An arginine on one of the target's helices, met by several residues of the nanobody's CDR2 loop, was the most distinctive feature of this site. The target was an Hpt domain-containing protein from Nocardioides, possibly just one domain of it, and the binder was a 114-residue nanobody. Every structure and every effect on binding described here was computed rather than measured.

Target sequence: MEAVDRAVLERLADELGDHEAVVEIVRGYLDLLPSRLDELDIDPATETGDEATRPRRLAAHTLKSGAMLLGASALAGAAEQVEHGGGSVEAVRVEARSAARDWRRWLANALARNPRHQ

Starting nanobody: QVQLVETGGGLVQPGGSLRLSCTASGFSIAGKILTWYRQAPGKQRELVAVIIGPEDITNYTDSVRGRFTISRDNTKNMVYLQMNSLKPEDTAVYYCNVYGVTSWGQGTQVTVSS

Structure prediction before any mutation:
């Protein structure tokens, strides 16, 4: 089973009328992915109050939202668990590696199919 | 200063081979989407091959698939294009770049002729 539902990406491209726009969204998400994952390693047990856990919750929320948009439902589910104080950061990292590989494969295909640019 | 310099072009007979090299300076190619493009006289620049890391996932336009191979060496900061079974239609200036960057090097001329 693939970590990324490519039909979601193709529907998004159809809705936007522009495959290049989806390419740029996927690139942007991938560029930020390492730093978002690193933000999940902040241990909330050493912090108190809502502001103490906000960076981890925001990073998890951002991962979830982008993963849903870009067809990675397993990554979105893992991120949602961390956003709500459960789950494991390792589960998120496993799903993120799988999704990133599938997104890169989609990018390579998208670029090869539309060779004229820049 | 960010720079990409292409080398390895030349004149070759149909069916021959060439290996193009691209040396990057001023930035690391690691983590980038790396491409080779070509431009024949009077035509638009077109993508030929792409490589995306860290898995080195590659793809090619149909006109070169099975004949060309893109690769890279992150430790040398270099990108390569091995071109086999060359055809007159492959005659062009070849450019390497990072996808999304709008500045281009001088390129390297490949001419396939009898």
């Amino acid at each position: 089973m693939e970590a990324v539902d490519r039909a979601v990406l193709e529907r998004l491209a159809d809705e936007l009328g522009d495959h290049e726009a989806v390419v740029e969204i996927v690139r942007g998400y991938l560029d930020l992915l390492p730093s978002r994952l690193d933000e999940l390693d902040i241990d909330p047990a050493t912090e108190t109050g809502d502001e103490a856990t906000r960076p981890r919750r925001l990073a998890a929320h951002t991962l979830k939202s982008g993963a849903m948009l870009l067809g990675a439902s397993a990554l979105a589910g893992a991120a949602e668990q961390v956003e709500h104080g459960g789950g494991s950061v390792e589960a998120v990292r496993v799903e993120a590696r799988s999704a990133a590989r599938d997104w890169r494969r989609w990018l390579a295909n998208a670029l090869a199919r539309n060779p004229r640019h820049q | 200063q960010v720079q990409l310099v292409e080398t390895g072009g030349g004149l070759v007979q149909p069916g021959g081979s060439l290996r193009l090299s691209c040396t990057a300076s001023g930035f690391s190619i690691a983590g980038k989407i790396l491409t080779w493009y070509r431009q024949a006289p009077g035509k638009q620049r077109e993508l030929v091959a792409v490589i995306i890391g860290p898995e080195d996932i590659t793809n090619y336009t149909d006109s070169v698939r099975g004949r060309f191979t893109i690769s890279r060496d992150n430790t040398k900061n270099m990108v390569y294009l091995q071109m086999n079974s060359l055809k007159p239609e492959d005659t062009a200036v070849y450019y390497c770049n990072v996808y999304g960057v709008t500045s281009w090097g001088q390129g390297t001329q490949v001419t396939v002729s009898s």

Numbering runs sequentially along each chain, without an antibody scheme. The arginine was the target's Arg104, which lay against the binder's Ile52, Pro54, Glu55 and Ile57 and hydrogen-bonded to the backbone of Gly53. The binder's CDR1 and CDR3 reached the target's Arg27, while its framework met the loop around the target's Pro115. Each step made substitutions in the running best, initially the starting nanobody.

## Step 1: positions 30 and 99

Changing alanine 30 to isoleucine in CDR1 and tyrosine 99 to arginine in CDR3 had a strongly negative predicted effect. Ala30 had made no steady contact, whereas Tyr99 had hydrogen-bonded to the target's Glu20 and rested against Val23, Arg27 and Leu111. The variant could not be placed reliably, and neither substitution could be singled out.

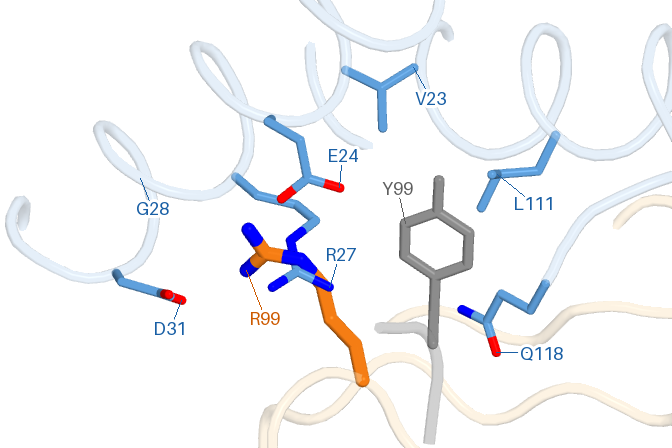
Tyrosine 99 to arginine, laid onto the earlier pose near the target's Glu24, Arg27 and Asp31, with the old side chain gray, the new one orange and target residues blue. Each close-up shows one of several predicted models, with close polar atoms joined by dashes; the text goes by what most predictions agree on, which may be fewer bonds.

## Step 2: positions 34 and 58

For leucine 34 to proline in CDR1 with threonine 58 to alanine in CDR2, the predicted effect was also sharply negative. Leu34 had no lasting target contact and Thr58 only grazed the target's Ala108, so contacts hardly explained the loss of a dependable pose. Proline restricts the backbone and may have disturbed the nanobody's fold.

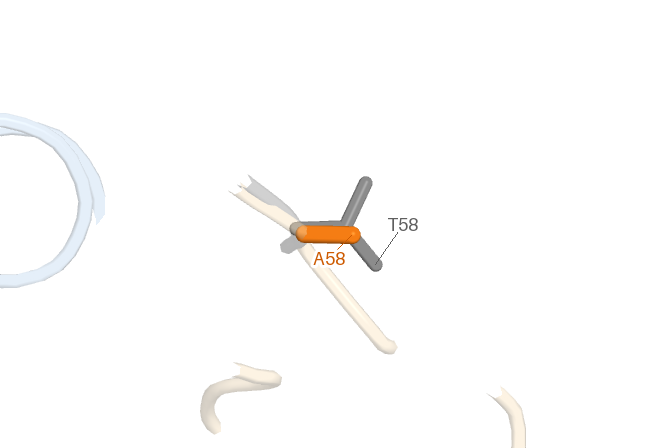
Threonine 58 to alanine, laid onto the earlier pose, with no target residue close enough to draw.

## Step 3: position 55

Glutamate 55 to tyrosine, in CDR2, produced a large negative predicted effect. The glutamate had lain against the target's Arg101 and Arg104, forming a salt bridge with the latter. With tyrosine the binding mode became uncertain, suggesting that a neutral ring could not replace an acid beside these arginines.

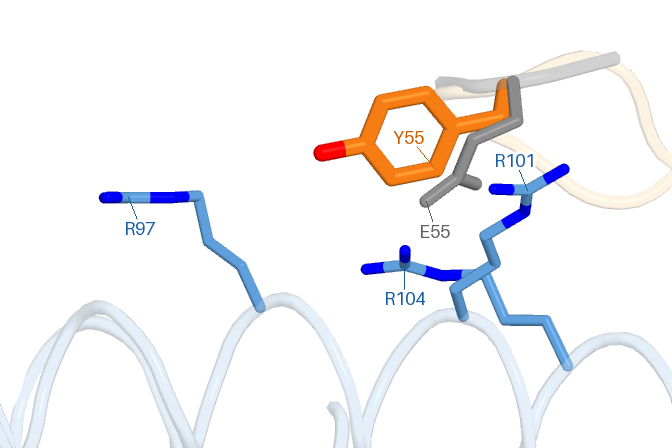
Glutamate 55 to tyrosine, laid onto the earlier pose, with the target's Arg97, Arg101 and Arg104.

## Step 4: positions 53 and 99

Glycine 53 to tryptophan in CDR2, paired with tyrosine 99 to arginine, was strongly negative in the prediction. No convincing complex remained. Gly53 had hydrogen-bonded to the target's Arg104 through its backbone, and a bulky ring might have distorted that turn, although the loss of Tyr99 could also have contributed.

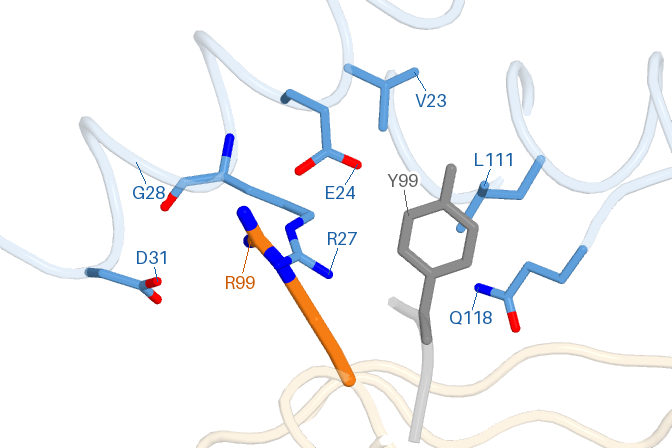
Tyrosine 99 to arginine, laid onto the earlier pose, with target residues including Val23, Arg27, Asp31 and Leu111.

## Step 5: positions 53 and 55

The predicted effect of glycine 53 to aspartate with glutamate 55 to aspartate was heavily negative. Both original residues had bonded to the target's Arg104, and the variant found no reliable placement despite its extra negative charge. Glycine permits backbone angles that other residues resist, which may have mattered more than charge.

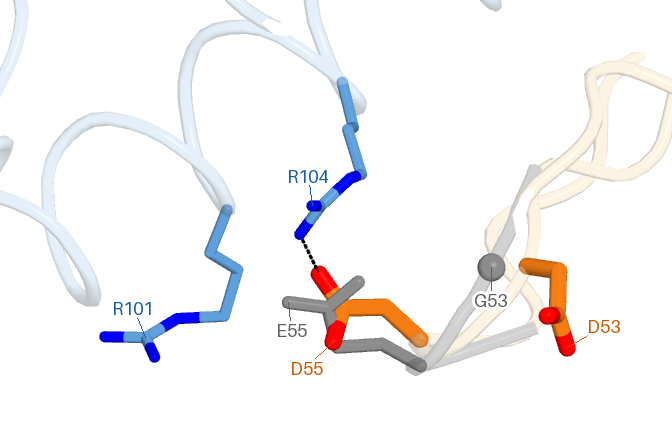
Glycine 53 to aspartate and glutamate 55 to aspartate, with the target's Arg101 and Arg104.

## Step 6: positions 33 and 55

Isoleucine 33 to glutamate in CDR1, together with glutamate 55 to aspartate, had a strongly positive predicted effect. Where Ile33 had merely rested against the target's Arg27, Glu33 formed a salt bridge. Asp55 kept the bridge to the target's Arg104 with a shorter side chain. The binder's Tyr99 let go of the target's Glu20, Val23 and Leu111 and hydrogen-bonded to Glu24 instead.

The new charge pair was a plausible source of the gain, though neither substitution was tested alone. Since Asp55 was tolerated here, suspicion for step 5 fell on Asp53. Both substitutions entered the running best.

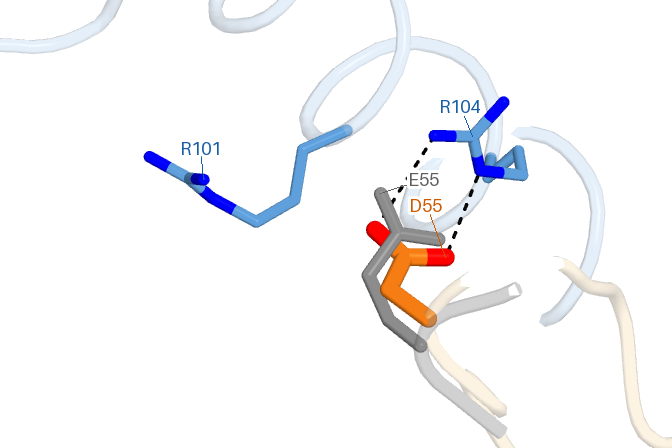
Glutamate 55 to aspartate, with the target's Arg101 and Arg104.

## Step 7: positions 33 and 50

Combining glutamate 33 to aspartate with valine 50 to threonine in CDR2 gave a strongly negative predicted effect and no trustworthy pose. The shorter acid may have fallen short of the target's Arg27, while threonine put a hydroxyl where Val50 had made nonpolar contact with the target's Ala108. Either could have been responsible.

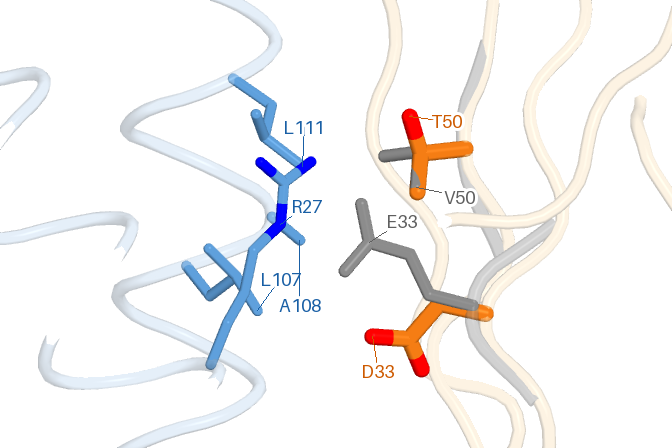
Glutamate 33 to aspartate and valine 50 to threonine, laid onto the earlier pose, with the target's Arg27, Leu107, Ala108 and Leu111.

## Step 8: positions 55 and 99

With aspartate 55 to serine and tyrosine 99 to threonine, the predicted effect was far into the negative. Serine removed the charge that had paired with the target's Arg104, and threonine probably lacked tyrosine's reach toward the target's Glu24 and Arg27. The binder's position was left unresolved.

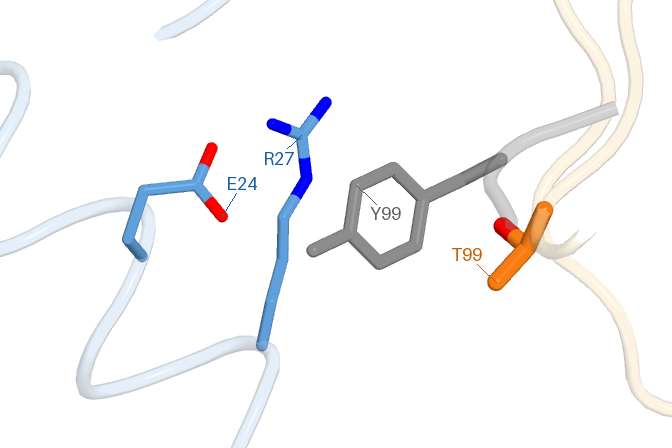
Tyrosine 99 to threonine, laid onto the earlier pose, with the target's Glu24 and Arg27.

## Step 9: positions 33 and 99

Glutamate 33 to tryptophan plus tyrosine 99 to glutamate had a large negative predicted effect. Tryptophan could not keep the salt bridge to the target's Arg27, and Glu99 brought an acid near the target's Glu24, formerly tyrosine's hydrogen-bond partner. Either change might explain why no dependable complex emerged.

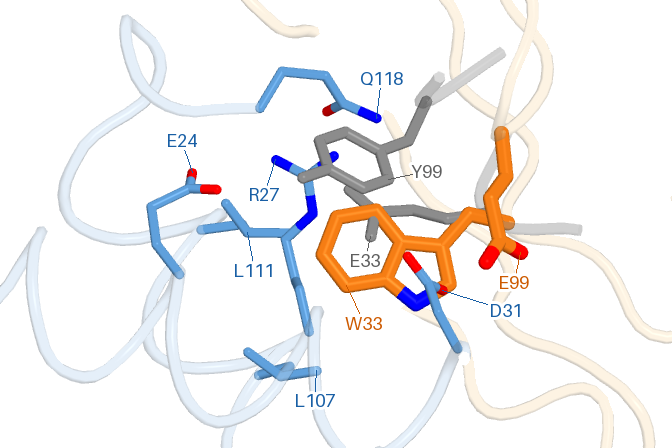
Glutamate 33 to tryptophan and tyrosine 99 to glutamate, with target residues including Glu24, Arg27 and Asp31.

## Step 10: position 59

On its own, asparagine 59 to histidine in CDR2 was sharply negative in the prediction. Asn59 had sat against the target's Ala108 and Ala112, and the variant had no well-defined pose. Alanines let a partner come close to the helix, so there may have been too little room for a ring.

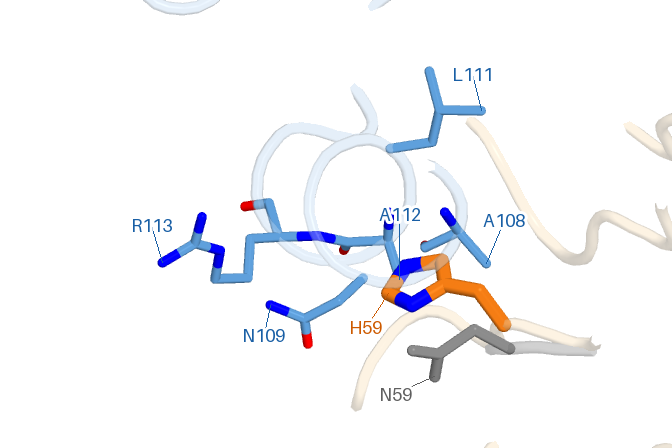
Asparagine 59 to histidine, laid onto the earlier pose, with target residues including Ala108, Asn109 and Ala112.

## Step 11: positions 57 and 59

A strongly negative predicted effect followed isoleucine 57 to tryptophan and asparagine 59 to isoleucine, both in CDR2. Ile57 had lain along the target's Arg104 and Arg105, and Asn59 over its Ala108 and Ala112. Added bulk or branching may have pushed the strand off the helix, but the variant gave no reliable structure to confirm this.

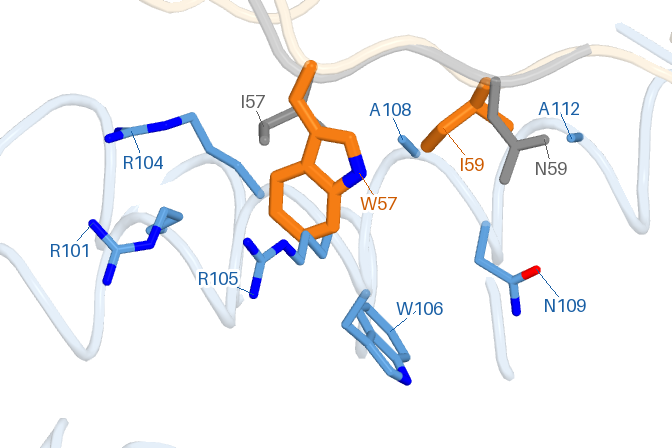
Isoleucine 57 to tryptophan and asparagine 59 to isoleucine, laid onto the earlier pose, with target residues including Arg104, Arg105, Ala108 and Ala112.

## Step 12: position 58

Threonine 58 to alanine, alone this time, had an essentially neutral predicted effect. The faint contact with the target's Ala108 disappeared at no evident cost. This pointed to Pro34 as the likelier problem in step 2, although that step had used a different parent. The running best kept Thr58.

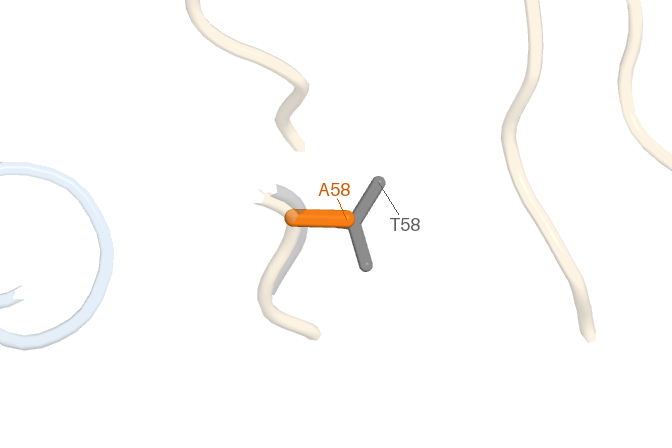
Threonine 58 to alanine, with no target residue near enough to be drawn.

## Step 13: position 99

For tyrosine 99 to arginine by itself, the predicted effect was positive. The binder gave up its hydrogen bond to the target's Glu24, kept contact with Arg27 and gained a salt bridge to Asp31. Elsewhere, the binder's Ile57 regained contact with the target's Arg101, and its Arg45 lost a backbone hydrogen bond to the target's His117.

Arg99 sat close to the like-charged Arg27, a repulsion that the binder's Glu33 may have eased. Steps 1 and 4 had lacked that glutamate and each carried another substitution, so either difference could explain the contrast. Arg99 joined the running best.

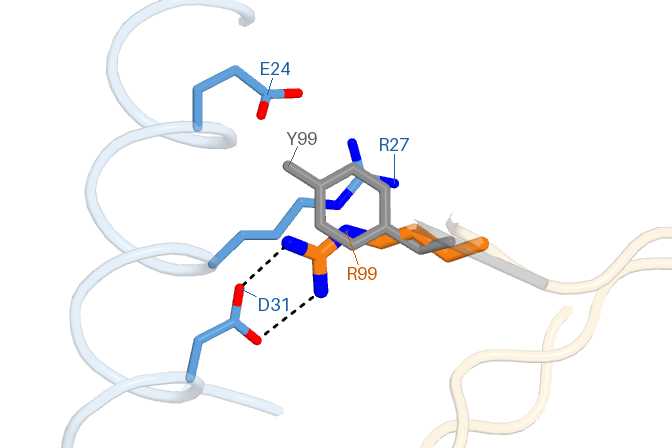
Tyrosine 99 to arginine, with the target's Glu24, Arg27 and Asp31.

## Step 14: positions 55 and 99

Aspartate 55 to asparagine with arginine 99 to histidine was strongly negative in its predicted effect. In the running best, Asp55 bridged to both Arg101 and Arg104 of the target, and Arg99 to its Asp31. Largely neutral replacements removed charge pairing in both regions, and the pose became uncertain.

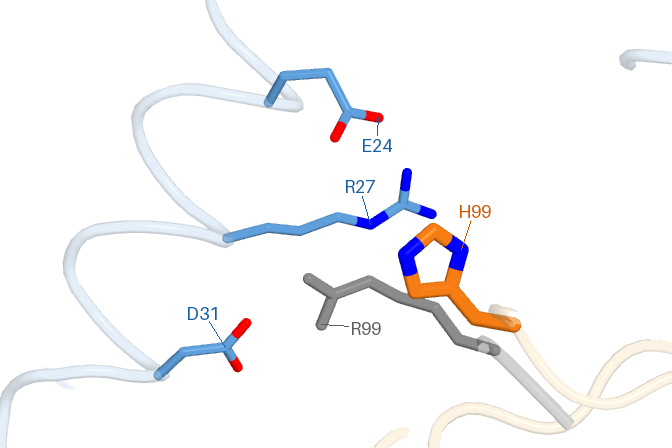
Arginine 99 to histidine, shown with the target's Glu24, Arg27 and Asp31.

## Step 15: position 99

Arginine 99 to asparagine had a negative predicted effect. Asn99 still touched the target's Arg27 but made no salt bridge to Asp31. That bridge was apparently worth more than relief from the neighbouring positive charge.

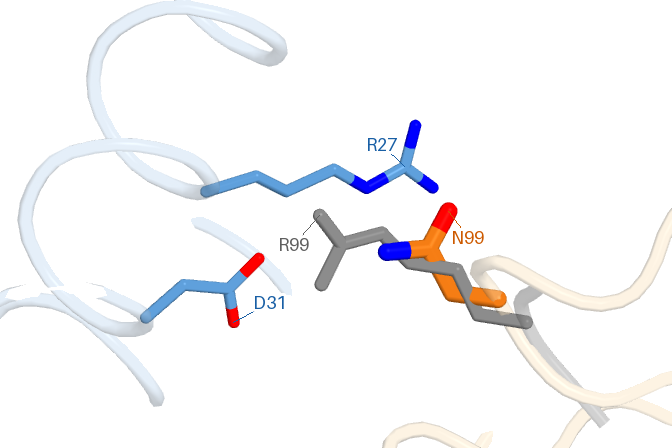
Arginine 99 to asparagine, with the target's Arg27 and Asp31.

## Step 16: position 99

The predicted effect of arginine 99 to histidine alone was negative too. Histidine stayed against the target's Arg27 without bridging to Asp31, and the binder's Asp55 and Ile57 lost their respective bridge and contact with the target's Arg101. Because a pose survived here, the larger drop in step 14 implicated the loss of charge at position 55.

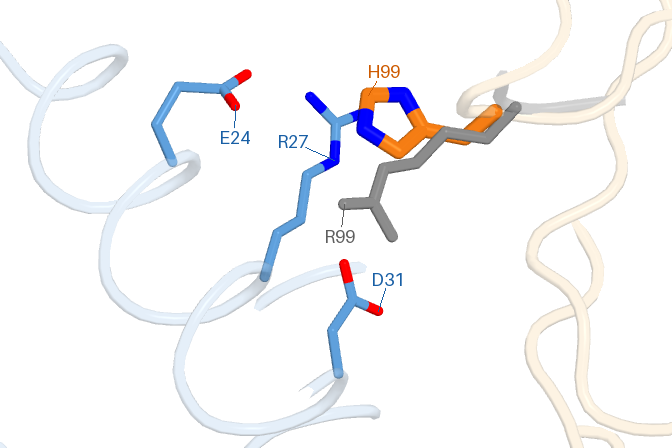
Arginine 99 to histidine beside the target's Glu24, Arg27 and Asp31.

## Step 17: positions 54 and 59

Proline 54 to arginine in CDR2 and asparagine 59 to lysine together had a severely negative predicted effect, leaving no credible placement. Pro54 had rested on the target's Arg104, and Asn59 on its Ala108 and Ala112. Positive charge was probably unwelcome along this arginine-rich helix, though lysine might also have been too large.

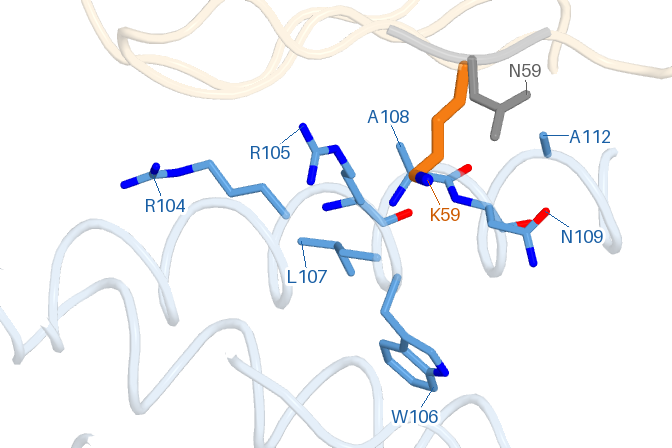
Asparagine 59 to lysine, laid onto the earlier pose, with target residues including Arg105, Ala108 and Ala112.

## Step 18: position 54

Proline 54 to aspartate left the predicted binding about unchanged. The aspartate only brushed the target's Arg104 and formed no salt bridge. The binder also lost Gly53's backbone hydrogen bond to Arg104 and Ile57's contact with the target's Arg101. General charge attraction may have offset these losses, but the running best retained proline.

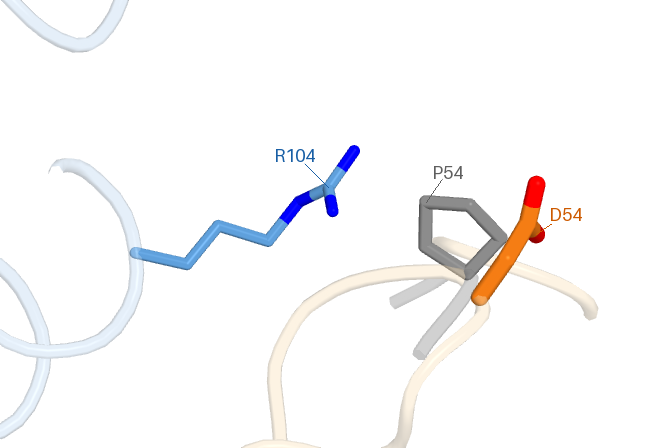
Proline 54 to aspartate, with the target's Arg104.

## Step 19: positions 57 and 99

Isoleucine 57 to tryptophan with arginine 99 to aspartate had a strongly negative predicted effect, and the complex could not be modelled with confidence. Tryptophan may have crowded the target's Arg101, Arg104 and Arg105, where isoleucine had fitted. Asp99 meanwhile put an acid where the target's Asp31 had paired with a base. Their separate contributions were unknown.

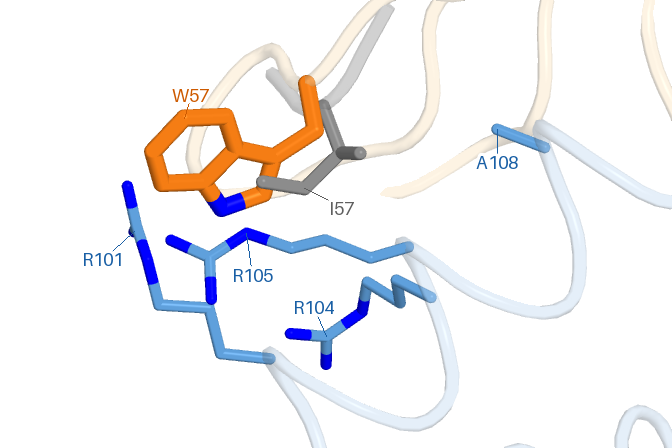
Isoleucine 57 to tryptophan, laid onto the earlier pose, with the target's Arg101, Arg104, Arg105 and Ala108.

## The resulting design

The best design overall came from step 13 and carried isoleucine 33 to glutamate, glutamate 55 to aspartate and tyrosine 99 to arginine. Its predicted improvement over the start was large, and its interface was modelled with confidence.

Final nanobody: QVQLVETGGGLVQPGGSLRLSCTASGFSIAGKELTWYRQAPGKQRELVAVIIGPDDITNYTDSVRGRFTISRDNTKNMVYLQMNSLKPEDTAVYYCNVRGVTSWGQGTQVTVSS

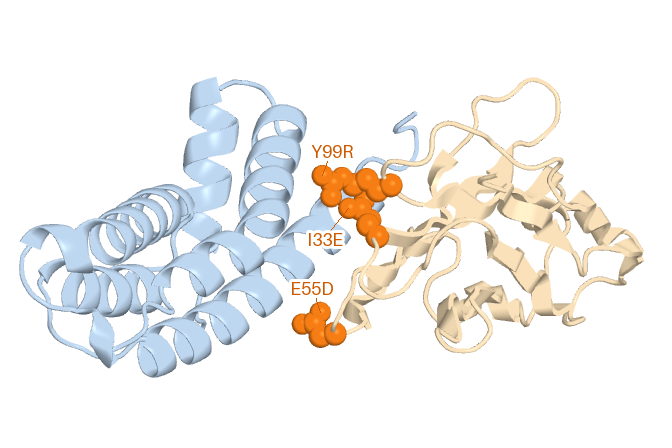
The whole final complex, with the target pale blue, the binder pale orange and the side chains that differ from the start as orange spheres.

## What the target wants

The predictions favored charges placed to reach specific partners. These were an acid at binder position 55 for the target's Arg101 and Arg104, glutamate at 33 for its Arg27, and arginine at 99 for its Asp31. Arginine outperformed tyrosine, asparagine and histidine in single substitutions, all with Glu33 present. The case for Glu33, and for aspartate over glutamate at 55, rested on paired changes.

Around these charges, the models favored a close fit. The binder's Val50, Ile52, Ile57 and Asn59 covered the target helix from Arg101 to Ala112, with Gly53 offering its backbone to Arg104. Framework residues Glu46, Leu47 and Thr61 held the target's Pro115, although they and Ile52 were never varied. Positions 54 and 58 tolerated aspartate and alanine respectively, without gain.

The predictions argued most directly against losing the acid at 55, giving up the arginine at 99 or putting a ring at 59. On the weaker evidence of paired substitutions, they also disfavored replacing Gly53, proline at 34, tryptophan at 57, acids at 99 and added positive charge along the arginine-rich helix.